The target was a PilZ domain-containing protein.

Target sequence: MEHRLYRRRSIAISFRVYDDETGQFIGRIGDISKGGLLVYGPSRLPVDRLYRLRIDLPDDHGNPRSVKLIAKSMWSGRDTNPELFSTGFRLFELEKPDNSAALQALLSRFTVAFDEDDDH

Starting nanobody, numbered sequentially along the chain: EVQLVESGGGVVQPGGSLRLSCAASGFIFILGRMYWYRQAAGIERELIASILGDDIPTYVDSVKGRFTISRDNSENTMYLQMNSLRAEDTGLYYCAKLKFNPYRPPTGDDDSYYWGQGTLVTVSS

Computed backbone of the complex, before any changes:
């Protein structure tokens, strides 16, 4: 690597999550499974509430793209970083083709196989 | 299967430096919240640093300014650069990844995390 005053490479990868009904910024994705989504954000969310989540997936050229998922907040609490909260979402209505396609589009961005489903 | 393997521990003198590595697999590395913990003899395991995504690191006060957490997404590896080491930094260092369950919040106990085997750091003159 040459002598450098370069920007941190990692700041460009952020899968931001919004409440599609209100536009509220909810946070960024911290983990994903076949049936769930972990989001880290600035606020504790109400629990047991159904959301339409909009998840931004800009392409490699920065063009805006997003997918929408229906999810219920199952828990929300303060993180060990006192400035962050984490929220666990259960994904709903995945049997509907549009929702299944949205989940597949999200998963395909990572090329990681989810062969361990933690649905309990 | 989530797997975490620490390396880079060793014996150094006070004021010295070490760089720990945590090779990770079995989850989406670039998203995951990951942690460094340490455990000295006779003491409970303590959180020392964490990283979320690509640029939100946190540190406990005792290591702030001396330790730097980082990650290389192309290698699926998290690092802990430890500078200005002190005798009280001696211990077994673990990397950890939070177990995500959409139905149960993390409780903060050991069962809430996947753990590596640990790598020993000894700071002695």
């Amino acid at each position: 690597m040459e002598h450098r005053l370069y920007r941190r490479r990692s700041i460009a990868i952020s899968f931001r999550v919004y409440d599609d009904e209100t536009g509220q910024f909810i946070g960024r994705i911290g983990d994903i499974s076949k049936g769930g989504l972990l989001v880290y954000g600035p606020s504790r969310l109400p629990v047991d509430r159904l959301y339409r989540l909009r998840i931004d997936l800009p392409d490699d050229h920065g063009n805006p793209r997003s997918v929408k998922l229906i999810a219920k907040s199952m828990w929300s609490g303060r993180d060990t970083n006192p400035e962050l909260f984490s929220t666990g979402f259960r994904l709903f209505e995945l049997e509907k083709p549009d929702n299944s396609a949205a989940l597949q589009a999200l998963l395909s961005r990572f090329t990681v196989a989810f062969d361990e489903d933690d649905d309990h | 299967e989530v797997q975490l393997v620490e390396s880079g521990g060793g014996v150094v003198q006070p004021g010295g430096s070490l760089r720990l590595s945590c090779a990770a697999s079995g989850f989406i590395f670039i998203l995951g919240r990951m942690y460094w913990y340490r455990q000295a003899a006779g003491i409970e395991r303590e959180l020392i640093a964490s990283i979320l995504g690509d640029d939100i690191p946190t540190y406990v006060d005792s290591v702030k300014g001396r330790f730097t957490i980082s990650r290389d997404n192309s290698e699926n590896t998290m690092y802990l650069q430890m500078n200005s080491l002190r005798a009280e930094d001696t211990g077994l260092y673990y990397c950890a990844k939070l177990k995500f369950n959409p139905y149960r919040p993390p409780t903060g106990d050991d069962d809430s995390y996947y753990w590596g085997q640990g790598t020993l750091v000894t700071v002695s003159s």

All structures and binding effects described here were predicted by computation, and none was measured.

## Round 1: position 104

Mutating R to L at binder position 104, in CDR3, was predicted to be neutral. Both residues made a backbone hydrogen bond to target W75, which may explain why the side chain mattered little. Binder Y103 lost its packing against target M74 at no evident cost. The starting design remained the parent, the best design so far.

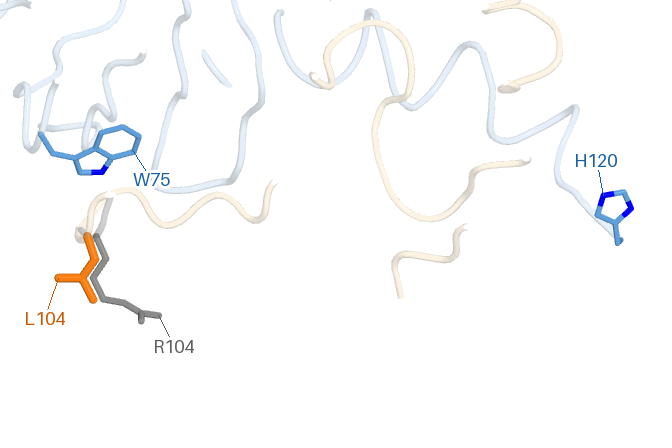
R to L at position 104, with the old side chain in gray, the new one in orange and target W75 and H120 in blue. Here and below, any dashes link polar atoms that lie close in one sampled model; the discussion ignores those that don't recur across predictions.

## Round 2: positions 103 and 110

Y to F at position 103 and D to E at position 110, both in CDR3, together scored below the parent. F103 still lay against target M74 and R90 but, lacking the hydroxyl, lost the hydrogen bond to R90. The backbone bond from binder R104 to target W75 also disappeared. Neither acid at position 110 had a lasting contact, making the hydroxyl the likelier cause.

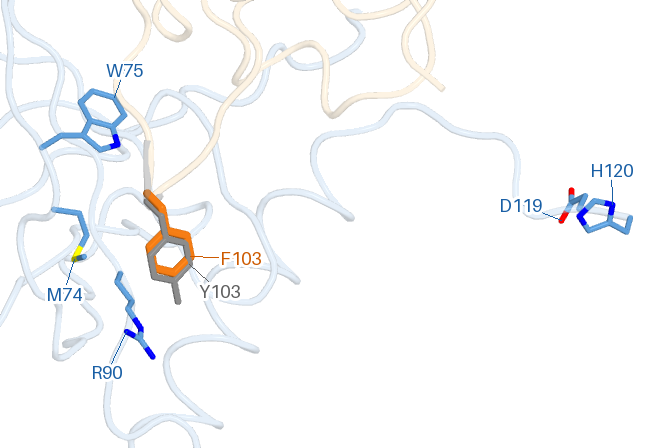
Y to F at position 103, near target M74, W75 and R90.

## Round 3: position 33

R to K at position 33, in CDR1, was predicted to be beneficial and was carried forward. Like arginine, lysine rested against target Y40 and formed a salt bridge with D79. Its smaller charged group may have fitted more easily, but the contacts did not explain the gain.

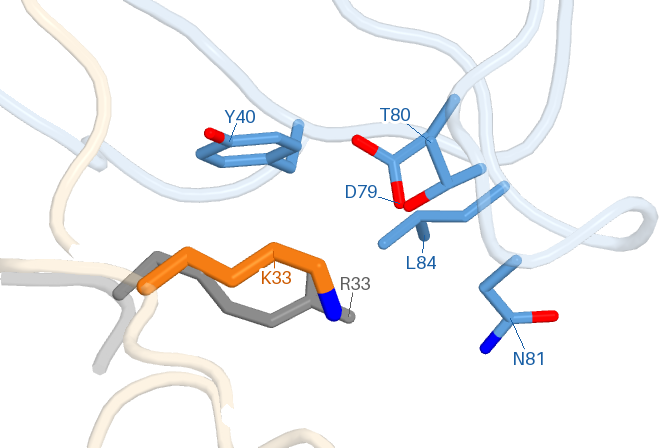
R to K at position 33, beside target Y40 and D79.

## Round 4: positions 100 and 105

With F to V at position 100 and P to Y at position 105, the design scored far below the parent. It could not be placed reliably on the target. In the parent's CDR3, F100 had nestled among target D31, S33, G36, L37, L38, W75 and G88, while P105 met W75. Valine may have underfilled that site, or losing proline may have loosened the loop.

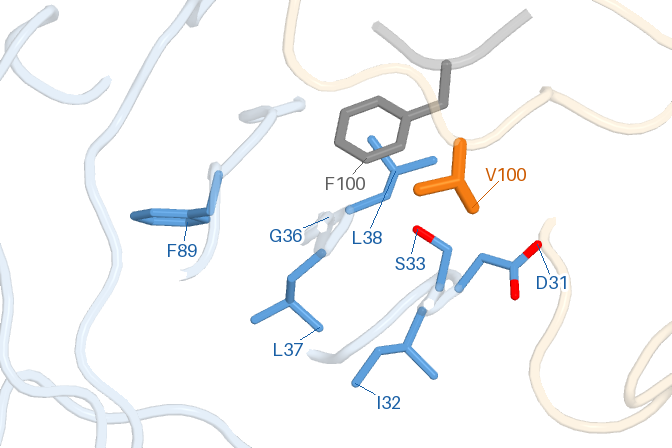
F to V at position 100, among target D31, S33, G36, L37 and L38.

## Round 5: positions 103 and 106

A variant with Y to W at position 103 and P to V at position 106 was expected to be a weaker binder. W103 kept the packing with target M74 and R90, and V106 that with W75. The hydrogen bond to R90 was lost, as in round 2, again suggesting a role for the tyrosine hydroxyl, although replacing proline could have contributed.

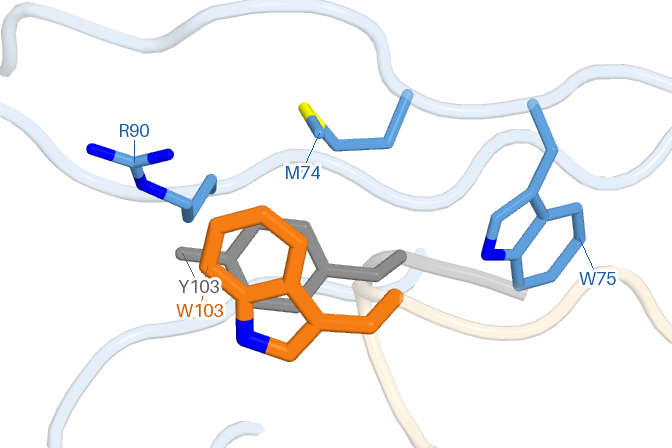
Y to W at position 103, with target M74, W75 and R90.

## Round 6: positions 31 and 35

Two CDR1 mutations, L to K at position 31 and Y to K at position 35, were jointly predicted to be deleterious. L31 had sat against hydrophobic target residues F15, I29, I32 and F110, whereas K31 only grazed A12. Position 35 went from light contact with target Y40, D79 and T80 to brushing T80 alone. The binder shifted, bringing its F29 onto target V112 and its I30 onto target D31. The cost of burying a charge in a nonpolar patch was one plausible cause.

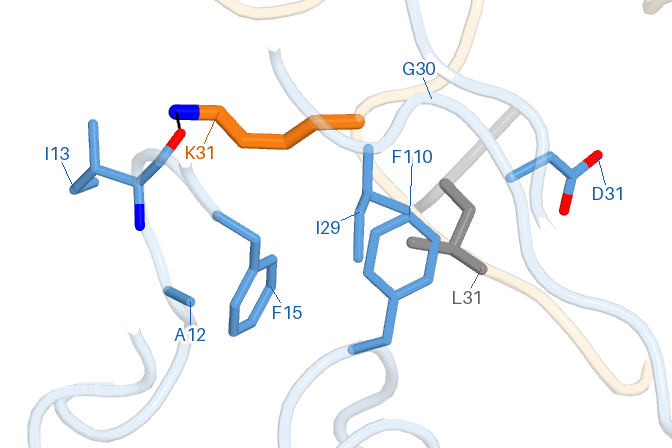
L to K at position 31, near target A12, F15, I29 and F110.

## Round 7: positions 29 and 31

F to N at position 29, paired with L to I at position 31, scored above the parent, and both were kept. F29 had only skimmed target F114, but N29 packed against F110 and hydrogen-bonded to its backbone, a good use of a small amide. I31 made nonpolar contact with target I13 and F110.

Binder K33 gained a backbone-to-backbone hydrogen bond with target G30, and binder Y35 bonded to target Y40 and packed against D79. Binder I28 left target F110, and binder K97 lost its salt bridge to target D31. Neither mutation could be credited alone.

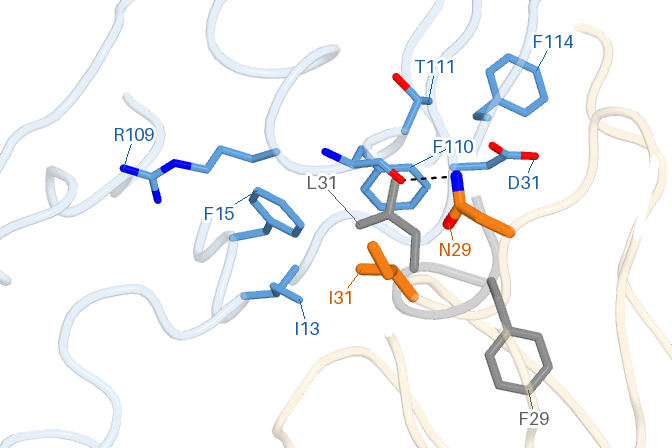
F to N at position 29 and L to I at position 31, with target I13, F15, F110 and F114.

## Round 8: positions 106 and 113

Combining P to Y at position 106 with Y to W at position 113 gave what was expected to be a much weaker binder. Position 106 traded target W75 for T80, and position 113 lost its faint touch on T80. Binder Y35 lost its bond to target Y40, while binder L47 and D54 came away from target T80 and I13, respectively. The larger rings may have disturbed the interface well beyond CDR3.

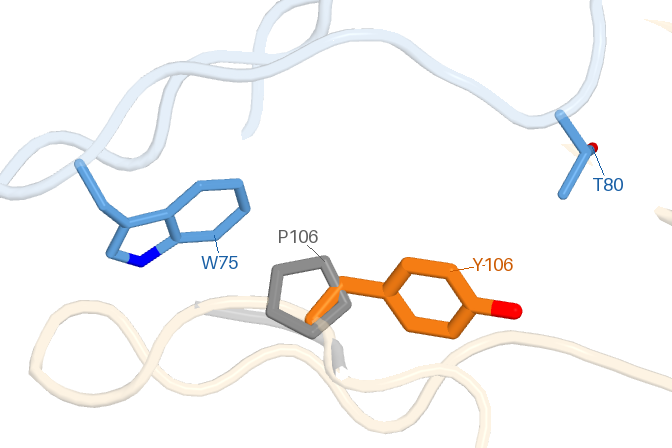
P to Y at position 106, with target W75 and T80.

## Round 9: position 100

On its own, F to M at position 100 was predicted to be deleterious. Methionine kept target D31, G36, L37 and L38 and added I32, but lost S33, W75 and G88. A flexible hydrophobic chain apparently filled this site less well than a flat ring, consistent with round 4.

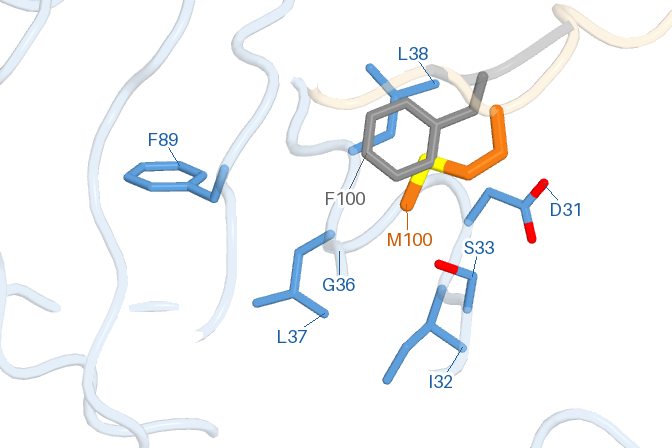
F to M at position 100, among target D31, I32, G36, L37 and L38.

## Round 10: position 104

R to Y at position 104 scored about level with the parent and was not kept. R104 had only brushed target W75 in this parent, while Y104 made a backbone hydrogen bond to it, which needs no particular side chain. Binder I31 gained target F15, and binder D54 moved from target I13 and S14 to A12.

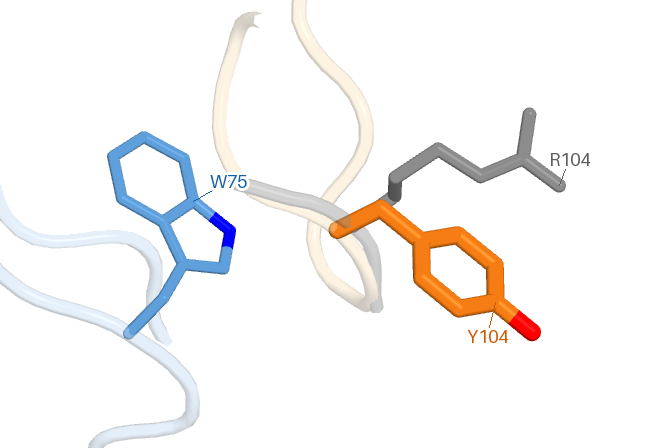
R to Y at position 104, beside target W75.

## Round 11: positions 58 and 108

With T to H at position 58 in CDR2 and G to Y at position 108 in CDR3, the design was expected to be a stronger binder and became the parent. Position 58 exchanged a hydrogen bond to target N81 for packing against N81 and P82. Where glycine had made no lasting contact, Y108 hydrogen-bonded to target D79 and leaned on T80. Both rings thus covered one target loop, a plausible source of the gain, though their shares were not separated.

Binder I56 also gained target R28, and binder K97 bonded to the backbone of target G30. Binder Y35 lost its bond to target Y40 and its packing with D79, and binder D54 left target S14.

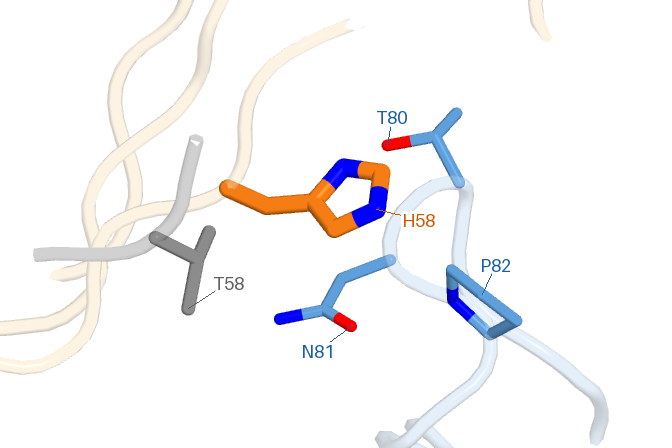
T to H at position 58, with target T80, N81 and P82.

## Round 12: positions 31 and 57

I to L at position 31 with P to I at position 57 was predicted to be neutral, so the parent stood. Either isomer at position 31 met target I13 and F110, and position 57, in CDR2, still only grazed target N81. This hinted that N29 had mattered more than I31 in round 7.

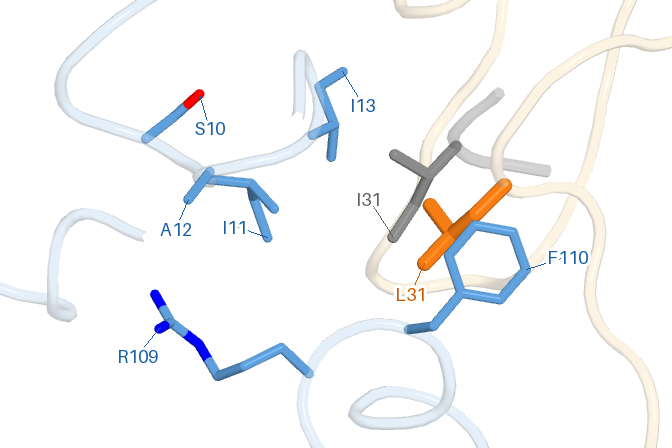
I to L at position 31, near target I13 and F110.

## Round 13: positions 31 and 105

I to F at position 31 and P to M at position 105 scored neither above nor below the parent, which was retained. F31 had no persistent contact, so losing isoleucine's packing with target I13 and F110 seemed to cost little. M105 lay against target W75 as proline had.

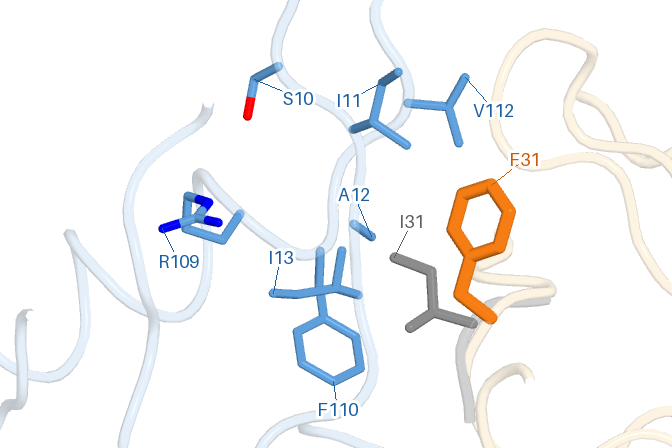
I to F at position 31, near target I13, F110 and V112.

## Round 14: positions 31 and 105

I to S at position 31, again with P to M at position 105, was predicted to be neutral and was not adopted. S31 kept target F110 but not I13, M105 stayed on target W75, and binder K97 lost its bond to target G30. In this parent, position 31 did not appear to need a hydrophobic side chain.

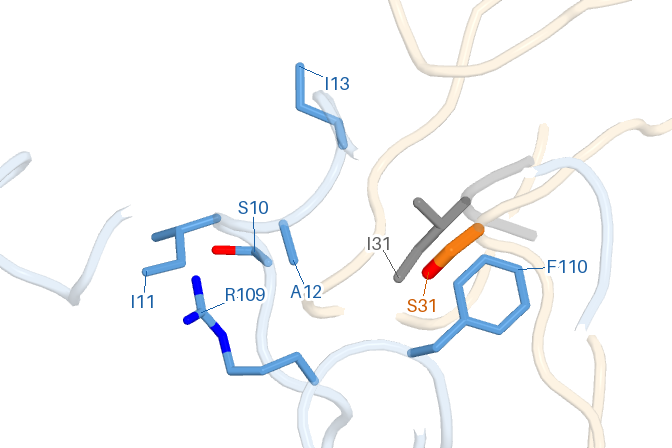
I to S at position 31, near target I13 and F110.

## Round 15: positions 33 and 108

Reverting K to R at position 33 and Y to G at position 108 scored below the parent. R33 kept target Y40 and D79 and added a backbone hydrogen bond with G30, but G108 gave up target D79 and T80. Binder Y35 and K97 lost their bonds to target D79 and G30, respectively. The missing tyrosine contacts offered one explanation, and round 3 suggested that arginine also carried a cost.

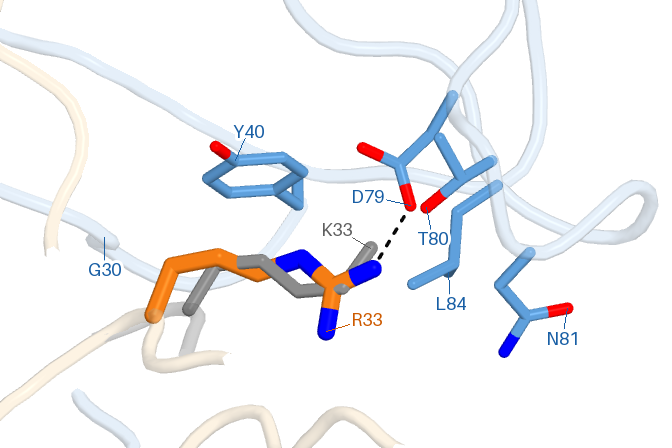
K to R at position 33, with target G30, Y40 and D79.

## Final design

The best design came from round 11 and scored far above the start. It carried F to N at position 29, L to I at position 31, R to K at position 33, T to H at position 58 and G to Y at position 108.

Final sequence: EVQLVESGGGVVQPGGSLRLSCAASGFINIIGKMYWYRQAAGIERELIASILGDDIPHYVDSVKGRFTISRDNSENTMYLQMNSLRAEDTGLYYCAKLKFNPYRPPTYDDDSYYWGQGTLVTVSS

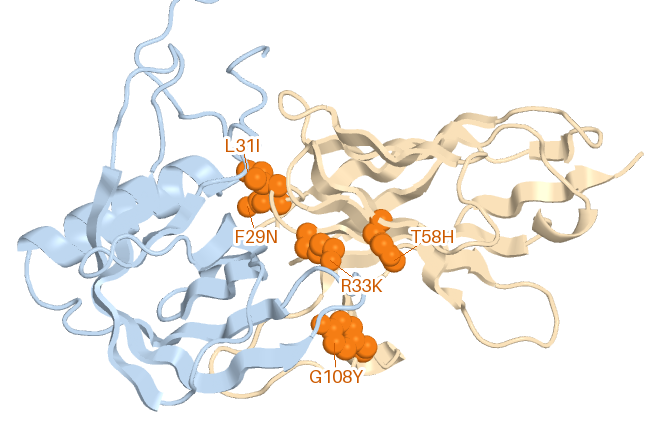
The final complex, with the target in pale blue, the binder in pale orange and side chains that differ from the start as orange spheres.

## What this target wants

In CDR3, the predictions favored phenylalanine at position 100, against the target strands around L38 and W75, and tyrosine at 103, whose hydroxyl reached target R90. At the target loop from D79 to P82, they preferred lysine to arginine at binder position 33 and favored polar rings at 58 and 108, introduced as a pair. Near target F110, they favored a design with a hydrogen-bonding asparagine at binder position 29.

Binder positions 31 and 104 accepted varied side chains, while 57 tolerated isoleucine and 105 methionine. The predictions argued against losing the ring at 100. On the less certain evidence of paired mutations, they also disfavored removing the hydroxyl at 103, replacing proline at 106, and placing lysines at both 31 and 35.